Editing a minibinder against a protein adenylyltransferase

The target is a protein adenylyltransferase, or possibly one domain of it: MEKLRIDLPIEKIEDFCKKWKIQEFALFGSVLREDFRHDSDIDILVTFSEEAKHTLFDLVHMENELKEIFGREVDIVSRRGIETSRNYIRRNAILNSAEAVYAA

The starting design is a minibinder of 86 residues: QREEEVDEFFERLKKIKSDAKSKEEAARRFLRFLERALYFLRAEVGYRDPELMKEFVEALYEYYLGRKSEESVREVLRKVLDELLQ

The predicted pose of the binder on its target:
């Protein structure tokens, strides 16, 4: 199933995930669809390890680092965060379409 | 430290506004950023004070509408930091 609309810098993604204690790194949204544009953001779903102790400001740092890696804006969504969302339409759309590209 | 983190957070908010092609796009991007931040705070940080979170959301929204100054929002953000980190 070939849906991905960008080349993946896998080694940089692995290094990033090790640094930030990310257990699973997945793509979702337009990067997996035909309506992906060259100015589209990359939507990323992450599962942090249980020992990760990140702050809100770490989220901003992570997105800035991924911007350098992908060369475009990225949006990080916490998997645990979306799993508890009452917006079940958005929750199901994200969780059912996400494709993992790294798992620890 | 705390001020550097607050500064970086505001750099992100300012960039959302400057990168948007329209006021509607800026609003959409802002609300999506707020949503991701709230998911993260709830799930990964474990915030405990719903009244402070309401104050945070309202301050950011009023800042976006031009009804609150950056300085006012920074004060709310510092309170959020104090509650969540200390």
């Amino acid at each position: 199933m070939e849906k991905l609309r960008i080349d993946l810098p896998i080694e940089k993604i692995e290094d990033f995930c090790k640094k930030w204690k990310i257990q699973e790194f997945a793509l979702f949204g337009s990067v997996l669809r035909e309506d992906f544009r060259h100015d589209s953001d990359i939507d990323i779903l992450v599962t942090f390890s249980e020992e990760a102790k990140h702050t809100l400001f770490d989220l901003v740092h992570m997105e800035n680092e991924l911007k350098e890696i992908f060369g475009r804006e990225v949006d990080i969504v916490s998997r645990r965060g979306i799993e508890t969302s009452r917006n079940y339409i958005r929750r199901n759309a994200i969780l059912n379409s996400a494709e993992a590209v790294y798992a620890a | 430290q705390r001020e550097e983190e607050v500064d970086e957070f505001f750099e992100r908010l300012k960039k959302i506004k400057s990168d948007a092609k329209s006021k509607e796009e800026a609003a959409r991007r802002f609300l999506r950023f707020l949503e991701r931040a709230l998911y993260f705070l709830r799930a990964e940080v474990g915030y405990r004070d719903p009244e402070l979170m309401k104050e945070f959301v309202e301050a950011l929204y009023e800042y976006y509408l031009g009804r609150k100054s950056e300085e006012s929002v920074r004060e709310v953000l510092r309170k959020v930091l104090d509650e969540l980190l200390q």

The site combines a hydrophobic patch (target F48, L56, F57, L59, V60 and M62), an acidic cluster (target E63, E73 and D75) and a basic stretch (target R80 and R90). The binder meets it mainly with helices 1 and 2. Structures and outcomes alike come from a computer model judging predicted interfaces, and none is measured.

Each design is made from, and compared with, the best so far, called the reference. Residues not marked as the target's belong to the binder.

Problem. Loop residue R48 has no lasting contact with the target, and L81 in helix 4 rests against target F57. What do R48K and L81D do?

Solution. The design scores above the start and becomes the reference. K48 remains free, D81 still meets target F57, and E5 now lies near the like charge of target D58. These contacts do not explain the gain.

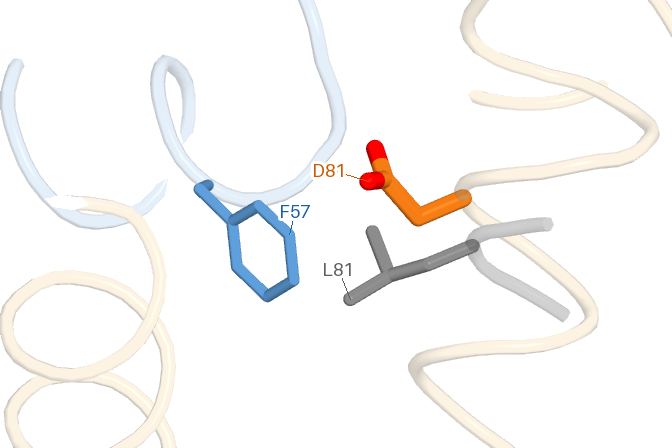
L81D is shown beside target F57, with the old side chain gray, the new one orange and the target blue. The close-ups each come from a single predicted structure, whose polar contacts are dashed; some don't hold up in repeat predictions, and the text doesn't count them.

Problem. In helix 1, R12 forms salt bridges with target E63 and D75, while K15 sits near the positive target K67. How do R12H and K15F fare?

Solution. The calculation disfavors them. H12 touches target V60 and hydrogen-bonds to target E63, and F15 lies against target E73. A mostly neutral histidine probably cannot replace arginine's charge pairing, though either edit may contribute.

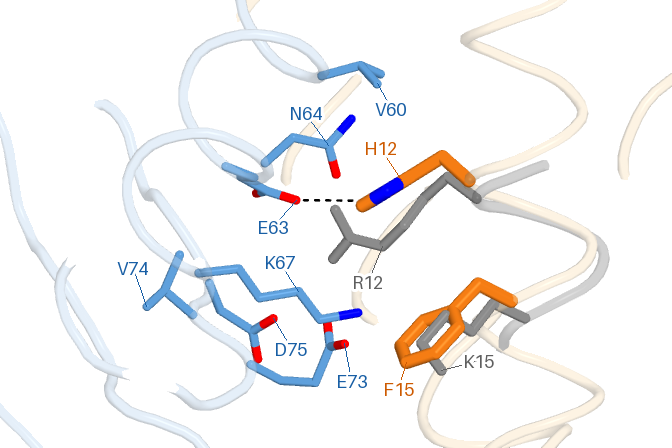
R12H and K15F appear with target E63, K67, E73 and D75.

Problem. R36 in helix 2 shares target E63 and D75 with R12 and also leans on target V77. What follows from R12M with R36K?

Solution. The design is predicted to bind far worse. K36 keeps the salt bridges but loses the close packing, and M12 reaches only target V60. The likely cost is less positive charge and a looser fit at the acidic cluster.

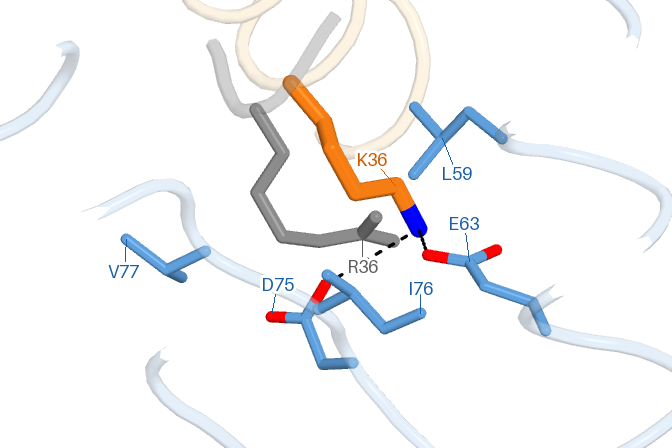
R36K is drawn among target E63, D75, I76 and V77.

Problem. E5 in helix 1 lies against target F57 and near target D58, while L77 in helix 4 grazes the same ring. What is the effect of E5I and L77F?

Solution. The modelled interface deteriorates. I5 still touches target F57, but F77 finds no steady partner and F40 loses target M62. The added hydrophobic surface apparently buys no new packing.

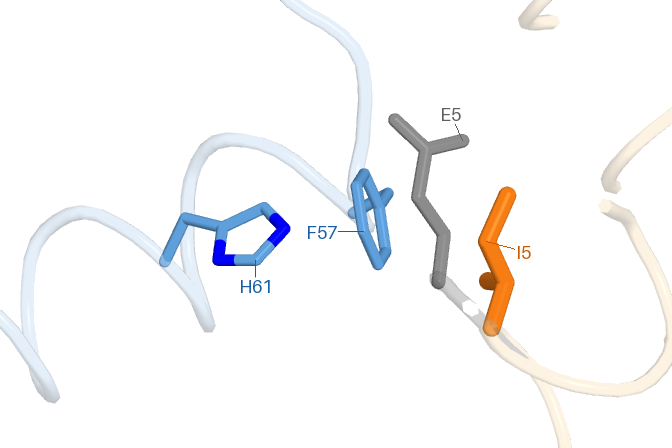
E5I is shown with target F57 and H61.

Problem. A43 in helix 2 touches target R80, and loop residue L85 has no regular partner. How does a design with A43P and L85F compare?

Solution. It scores below the reference. P43 adds target G81 and F85 reaches target K53 and T55, yet other contacts vanish, including that of E44 with target F48. Proline lacks a backbone amide hydrogen and may distort helix 2.

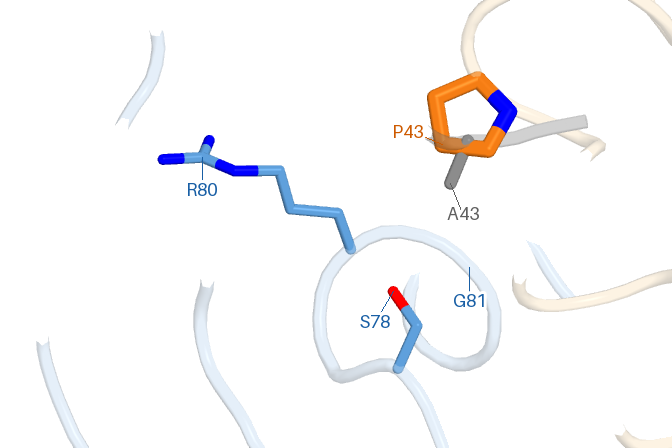
A43P sits beside target S78, R80 and G81.

Problem. E8 in helix 1 touches target V60 and hydrogen-bonds to target H61 and N64, and K15 neighbors target K67. What happens with E8A and K15R?

Solution. The calculation favors the pair, and both edits are carried forward. A8 keeps only faint contact, but R15 hydrogen-bonds to target N64, and both R15 and R12 form salt bridges with target E73. Arginine's longer reach plausibly engages the acidic cluster more fully, although the edits are not tested separately.

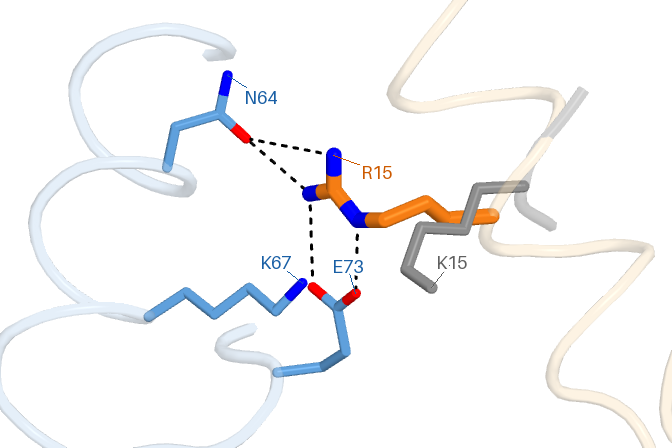
K15R appears with target N64, K67 and E73.

Problem. F56 in helix 3 contacts target L56, and D81 contacts target F57. Where do F56R and D81N leave the design?

Solution. It is expected to be a much weaker binder. N81 keeps its contact, whereas R56 no longer holds the target. Trading an aromatic ring for a charge beside the hydrophobic patch is the likelier cause, but D81N may contribute.

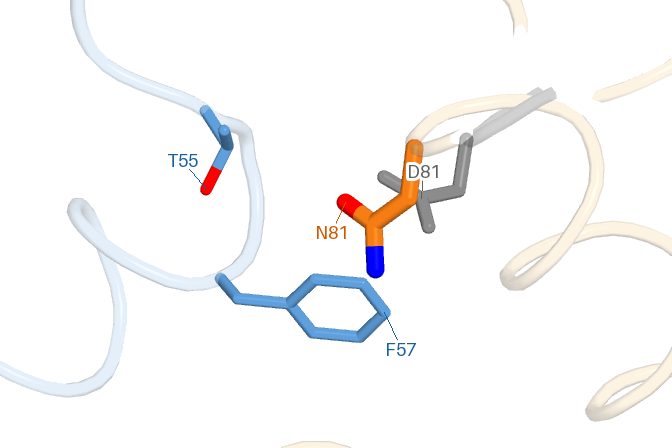
D81N is drawn next to target T55 and F57.

Problem. Loop residue K21 pairs with target D39 near the positive target R37, and R29 in helix 2 brushes target D41. What comes of K21S and R29K?

Solution. The design scores about level with the reference, which stays. S21 leaves the interface while K29 forms a salt bridge with target D41, so loss and gain may cancel.

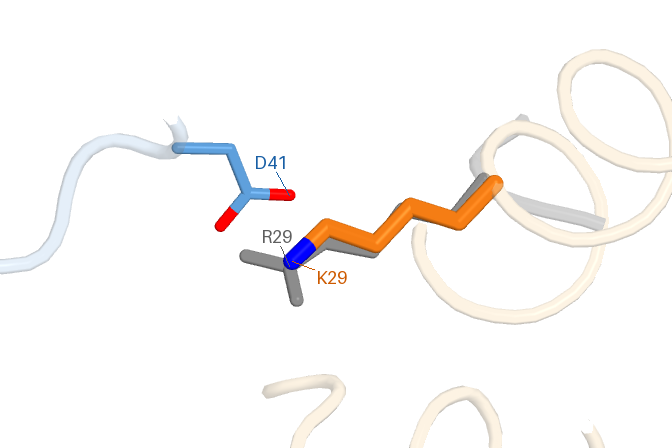
R29K is shown with target D41.

Problem. In helix 2, F33 lightly touches target E63, and E35 forms a salt bridge with target R90. What do F33D and E35F bring?

Solution. The design scores far below the reference, and the model cannot place it reliably on the target. There are no new contacts to interpret, but E35F removes a charge partner, and F33D may disturb the binder's own hydrophobic packing.

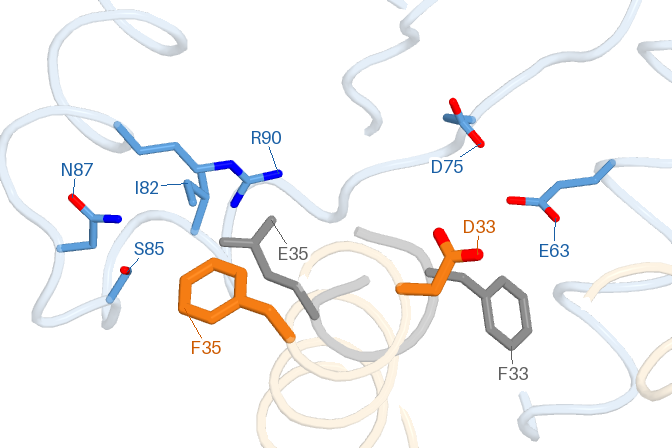
E35F and F33D appear with target E63, D75, N87 and R90.

Problem. E35 pairs with target R90, while R36 bridges target E63 and D75 and hydrogen-bonds to the backbone of target I76. How do E35L and R36A fare?

Solution. Binding is predicted to be worse. L35 loses its partner and A36 only skims target L59 and I76. R32 picks up salt bridges to target D43 and D75, seemingly too little to replace the lost polar contacts.

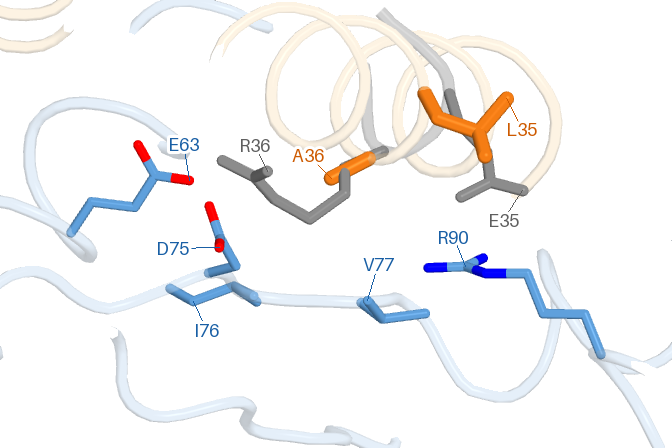
R36A and E35L are drawn with target E63, D75, I76 and R90.

Problem. E5 touches target F57 and hydrogen-bonds to target H61, and R36 engages target E63, D75, I76 and V77. What about E5N with R36S?

Solution. Predicted binding is essentially unchanged, and the reference stands. N5 keeps both partners, and S36 hydrogen-bonds to target E63 and the backbone of target I76. This suggests that well-placed hydrogen bonds can stand in for salt bridges at position 36, unless E5N masks a loss.

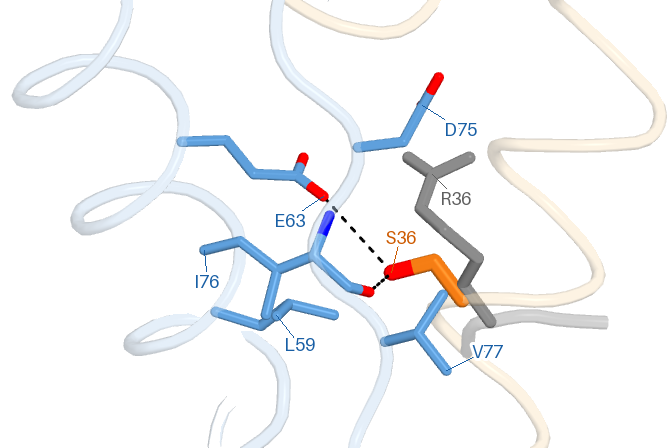
R36S sits among target E63, D75, I76 and V77.

Problem. R15 pairs with target E73, and E35 with target R90. What is the result of R15Q and E35Q?

Solution. The design is disfavored by the calculation. Each glutamine hydrogen-bonds to the old partner, but the salt bridges are gone, as is that between R12 and target E73. Charge therefore seems to matter at one or both positions.

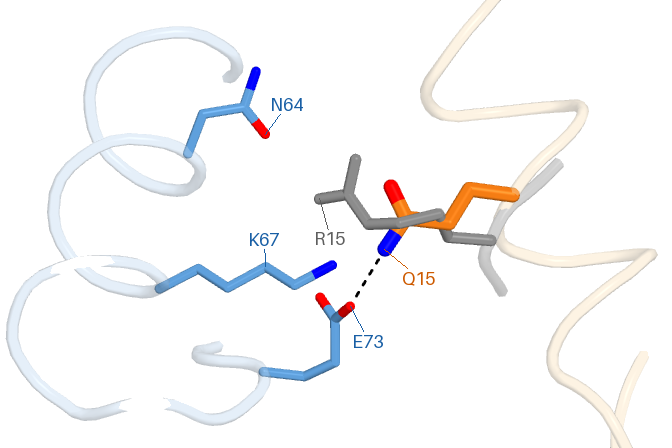
R15Q is shown beside target N64, K67 and E73.

Problem. F9 in helix 1 nestles among target L56, F57 and V60, and F33 just reaches target E63. How does the design respond to F9E and F33L?

Solution. It is predicted to bind much worse, and no trustworthy arrangement of the complex emerges. Burying a carboxylate in a hydrophobic patch is costly, which makes F9E the main suspect, although F33 changes in both designs that have proved hard to place.

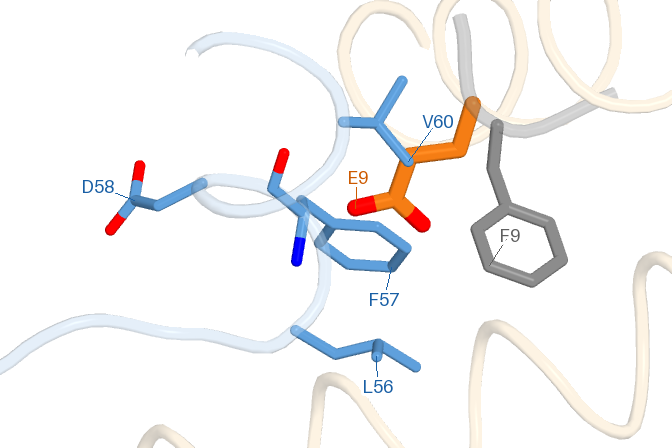
F9E is laid onto the reference's pose beside target L56, F57, D58 and V60.

Problem. E5 contacts target F57 and H61. E44 in helix 2 touches target F48, hydrogen-bonds to target S78 and pairs with target R80. What do E5H and E44N do?

Solution. The modelled interface deteriorates sharply. H5 preserves the old contacts, but N44 merely grazes target H54, and L41 and V45 lose target L56 and T55, respectively. The acid at position 44 probably anchors this end of the helix.

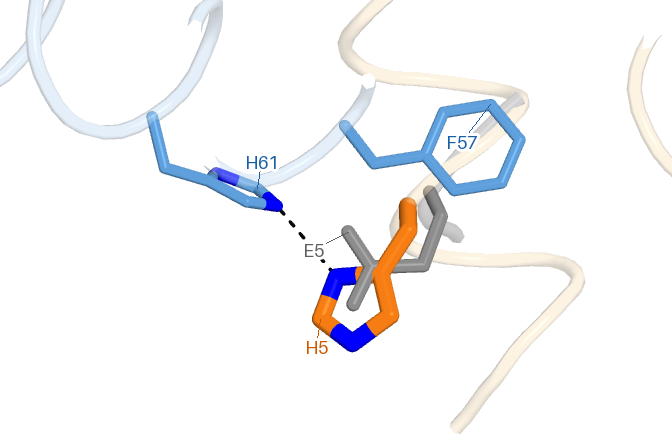
E5H appears with target F57 and H61.

Problem. L41 in helix 2 rests on target L56, and E44 engages target F48, S78 and R80. What follows from L41F and E44R?

Solution. The calculation strongly disfavors them. F41 has no stable contact, and R44 turns to target A52. An arginine may be repelled by target R80, and a ring may not fit the space that leucine fills.

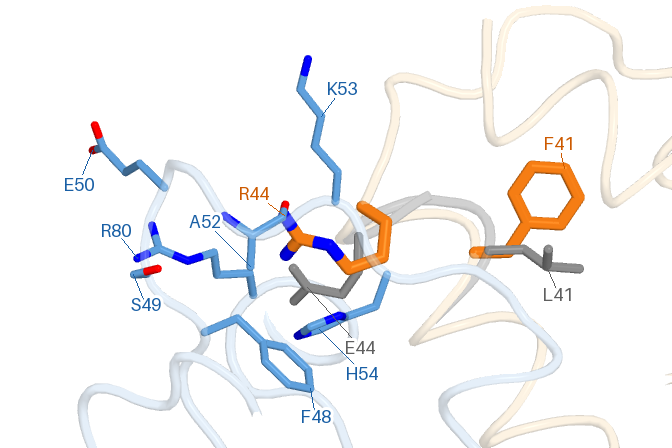
E44R and L41F are drawn with target F48, A52, H54 and R80.

Problem. R12 bridges target E63, E73 and D75 and hydrogen-bonds to the backbone of target V74, while L41 touches target L56. How do R12V and L41Y compare?

Solution. A far weaker binder is expected. V12 retains only a contact with target V60, and Y41 loses target L56, as F41 does. Both the missing charge network and the aromatic bulk are plausible causes.

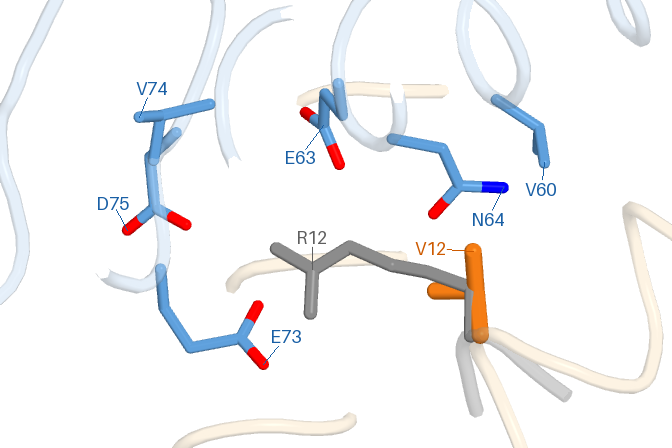
R12V is shown among target V60, E63, E73, V74 and D75.

Problem. R32 in helix 2 lies against the like-charged target R90, and R36 holds target E63, D75, I76 and V77. What is the effect of R32N and R36Q?

Solution. The design scores below the reference. N32 makes only glancing contact, and Q36 keeps just target V77. Unlike serine, glutamine makes no replacement hydrogen bonds here, which may outweigh any relief from repulsion.

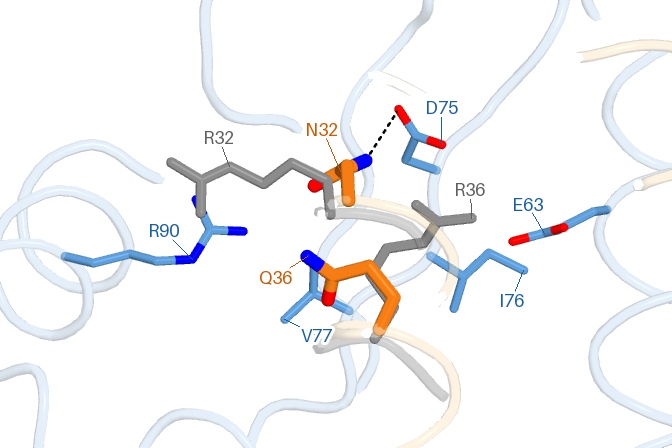
R36Q and R32N appear with target E63, D75, V77 and R90.

Problem. F40 in helix 2 sits among target F48, H54, L56, L59 and M62. E35, L41 and D81 meet target R90, L56 and F57, respectively. What happens with E35F, F40V, L41I and D81Y?

Solution. Predicted binding is far worse. I41 and Y81 keep their partners, but V40 reaches only target L59 and F35 loses target R90. An underfilled pocket and a missing salt bridge are likely reasons, though no edit is isolated.

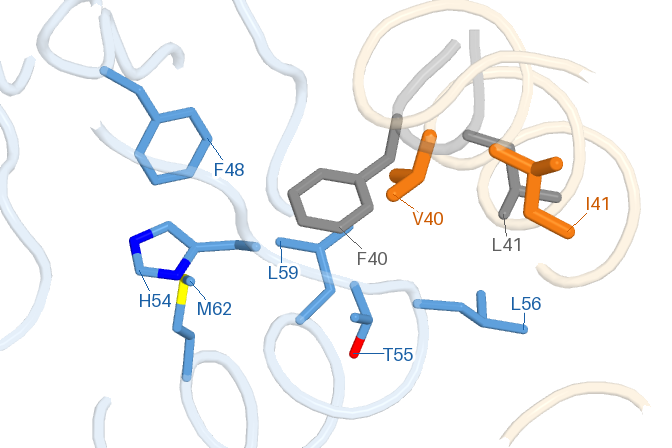
F40V and L41I are drawn with target F48, H54, L56, L59 and M62.

Problem. Y39 in helix 2 contacts target G81, I82 and S85, and E44 contacts target F48, S78 and R80. K54 in helix 3 and loop residue L84 have no steady target partners. What do Y39E, E44D, K54R and L84A yield?

Solution. The modelled interface improves, and this design becomes the reference. E39 keeps target G81 and forms a salt bridge with target R90, while R42 gains a hydrogen bond to target T84. D44 retains target F48 and S78 without the salt bridge, and R54 and A84 stay free. The extra acid near target R90 may help, but the gain belongs to the edits as a group.

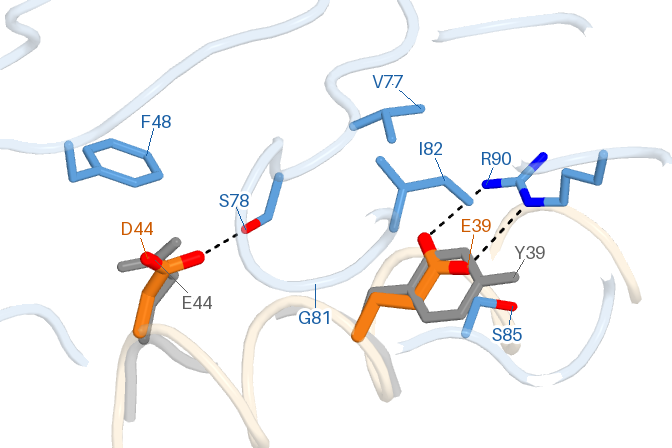
Y39E and E44D are shown with target F48, S78, G81, S85 and R90.

This design is the best overall and scores far above the start. It carries E8A, K15R, Y39E, E44D, R48K, K54R, L81D and L84A: QREEEVDAFFERLKRIKSDAKSKEEAARRFLRFLERALEFLRADVGYKDPELMREFVEALYEYYLGRKSEESVREVLRKVDDEALQ

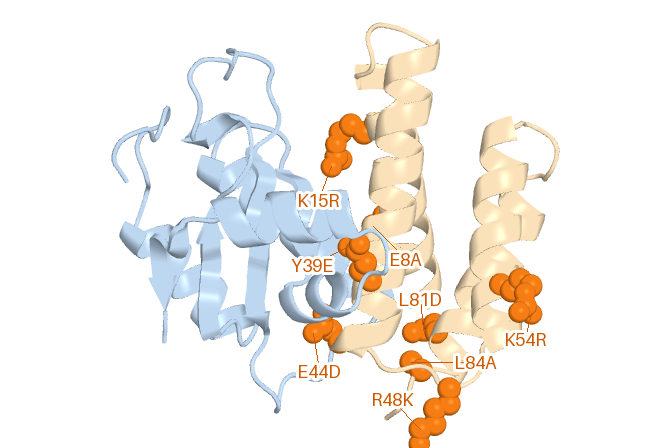
The final complex shows the target in pale blue and the binder in pale orange, with side chains that differ from the start as orange spheres.

Because the edits come in groups, what this target wants at any one position is an inference. On the hydrophobic patch, the predictions favor keeping the large rings of F9 and F40, supported by F56 and an aliphatic L41 against target L56. Around that patch they favor complementary charge: arginines at binder positions 12 and 15 facing the acidic cluster, and acids at 35 and 39 facing target R90. Position 36 suits a side chain that bonds to both target E63 and the backbone of target I76, as arginine and serine do. Position 44 suits either acid, reaching target F48 and S78.

The predictions disfavor designs that put charge at binder position 9 or 56, shrink F40, replace F33, or place a ring at 41 or a proline at 43. They also go against removing the charges at 12, 15, 35 and 44, and give no support to adding hydrophobic bulk around the rim.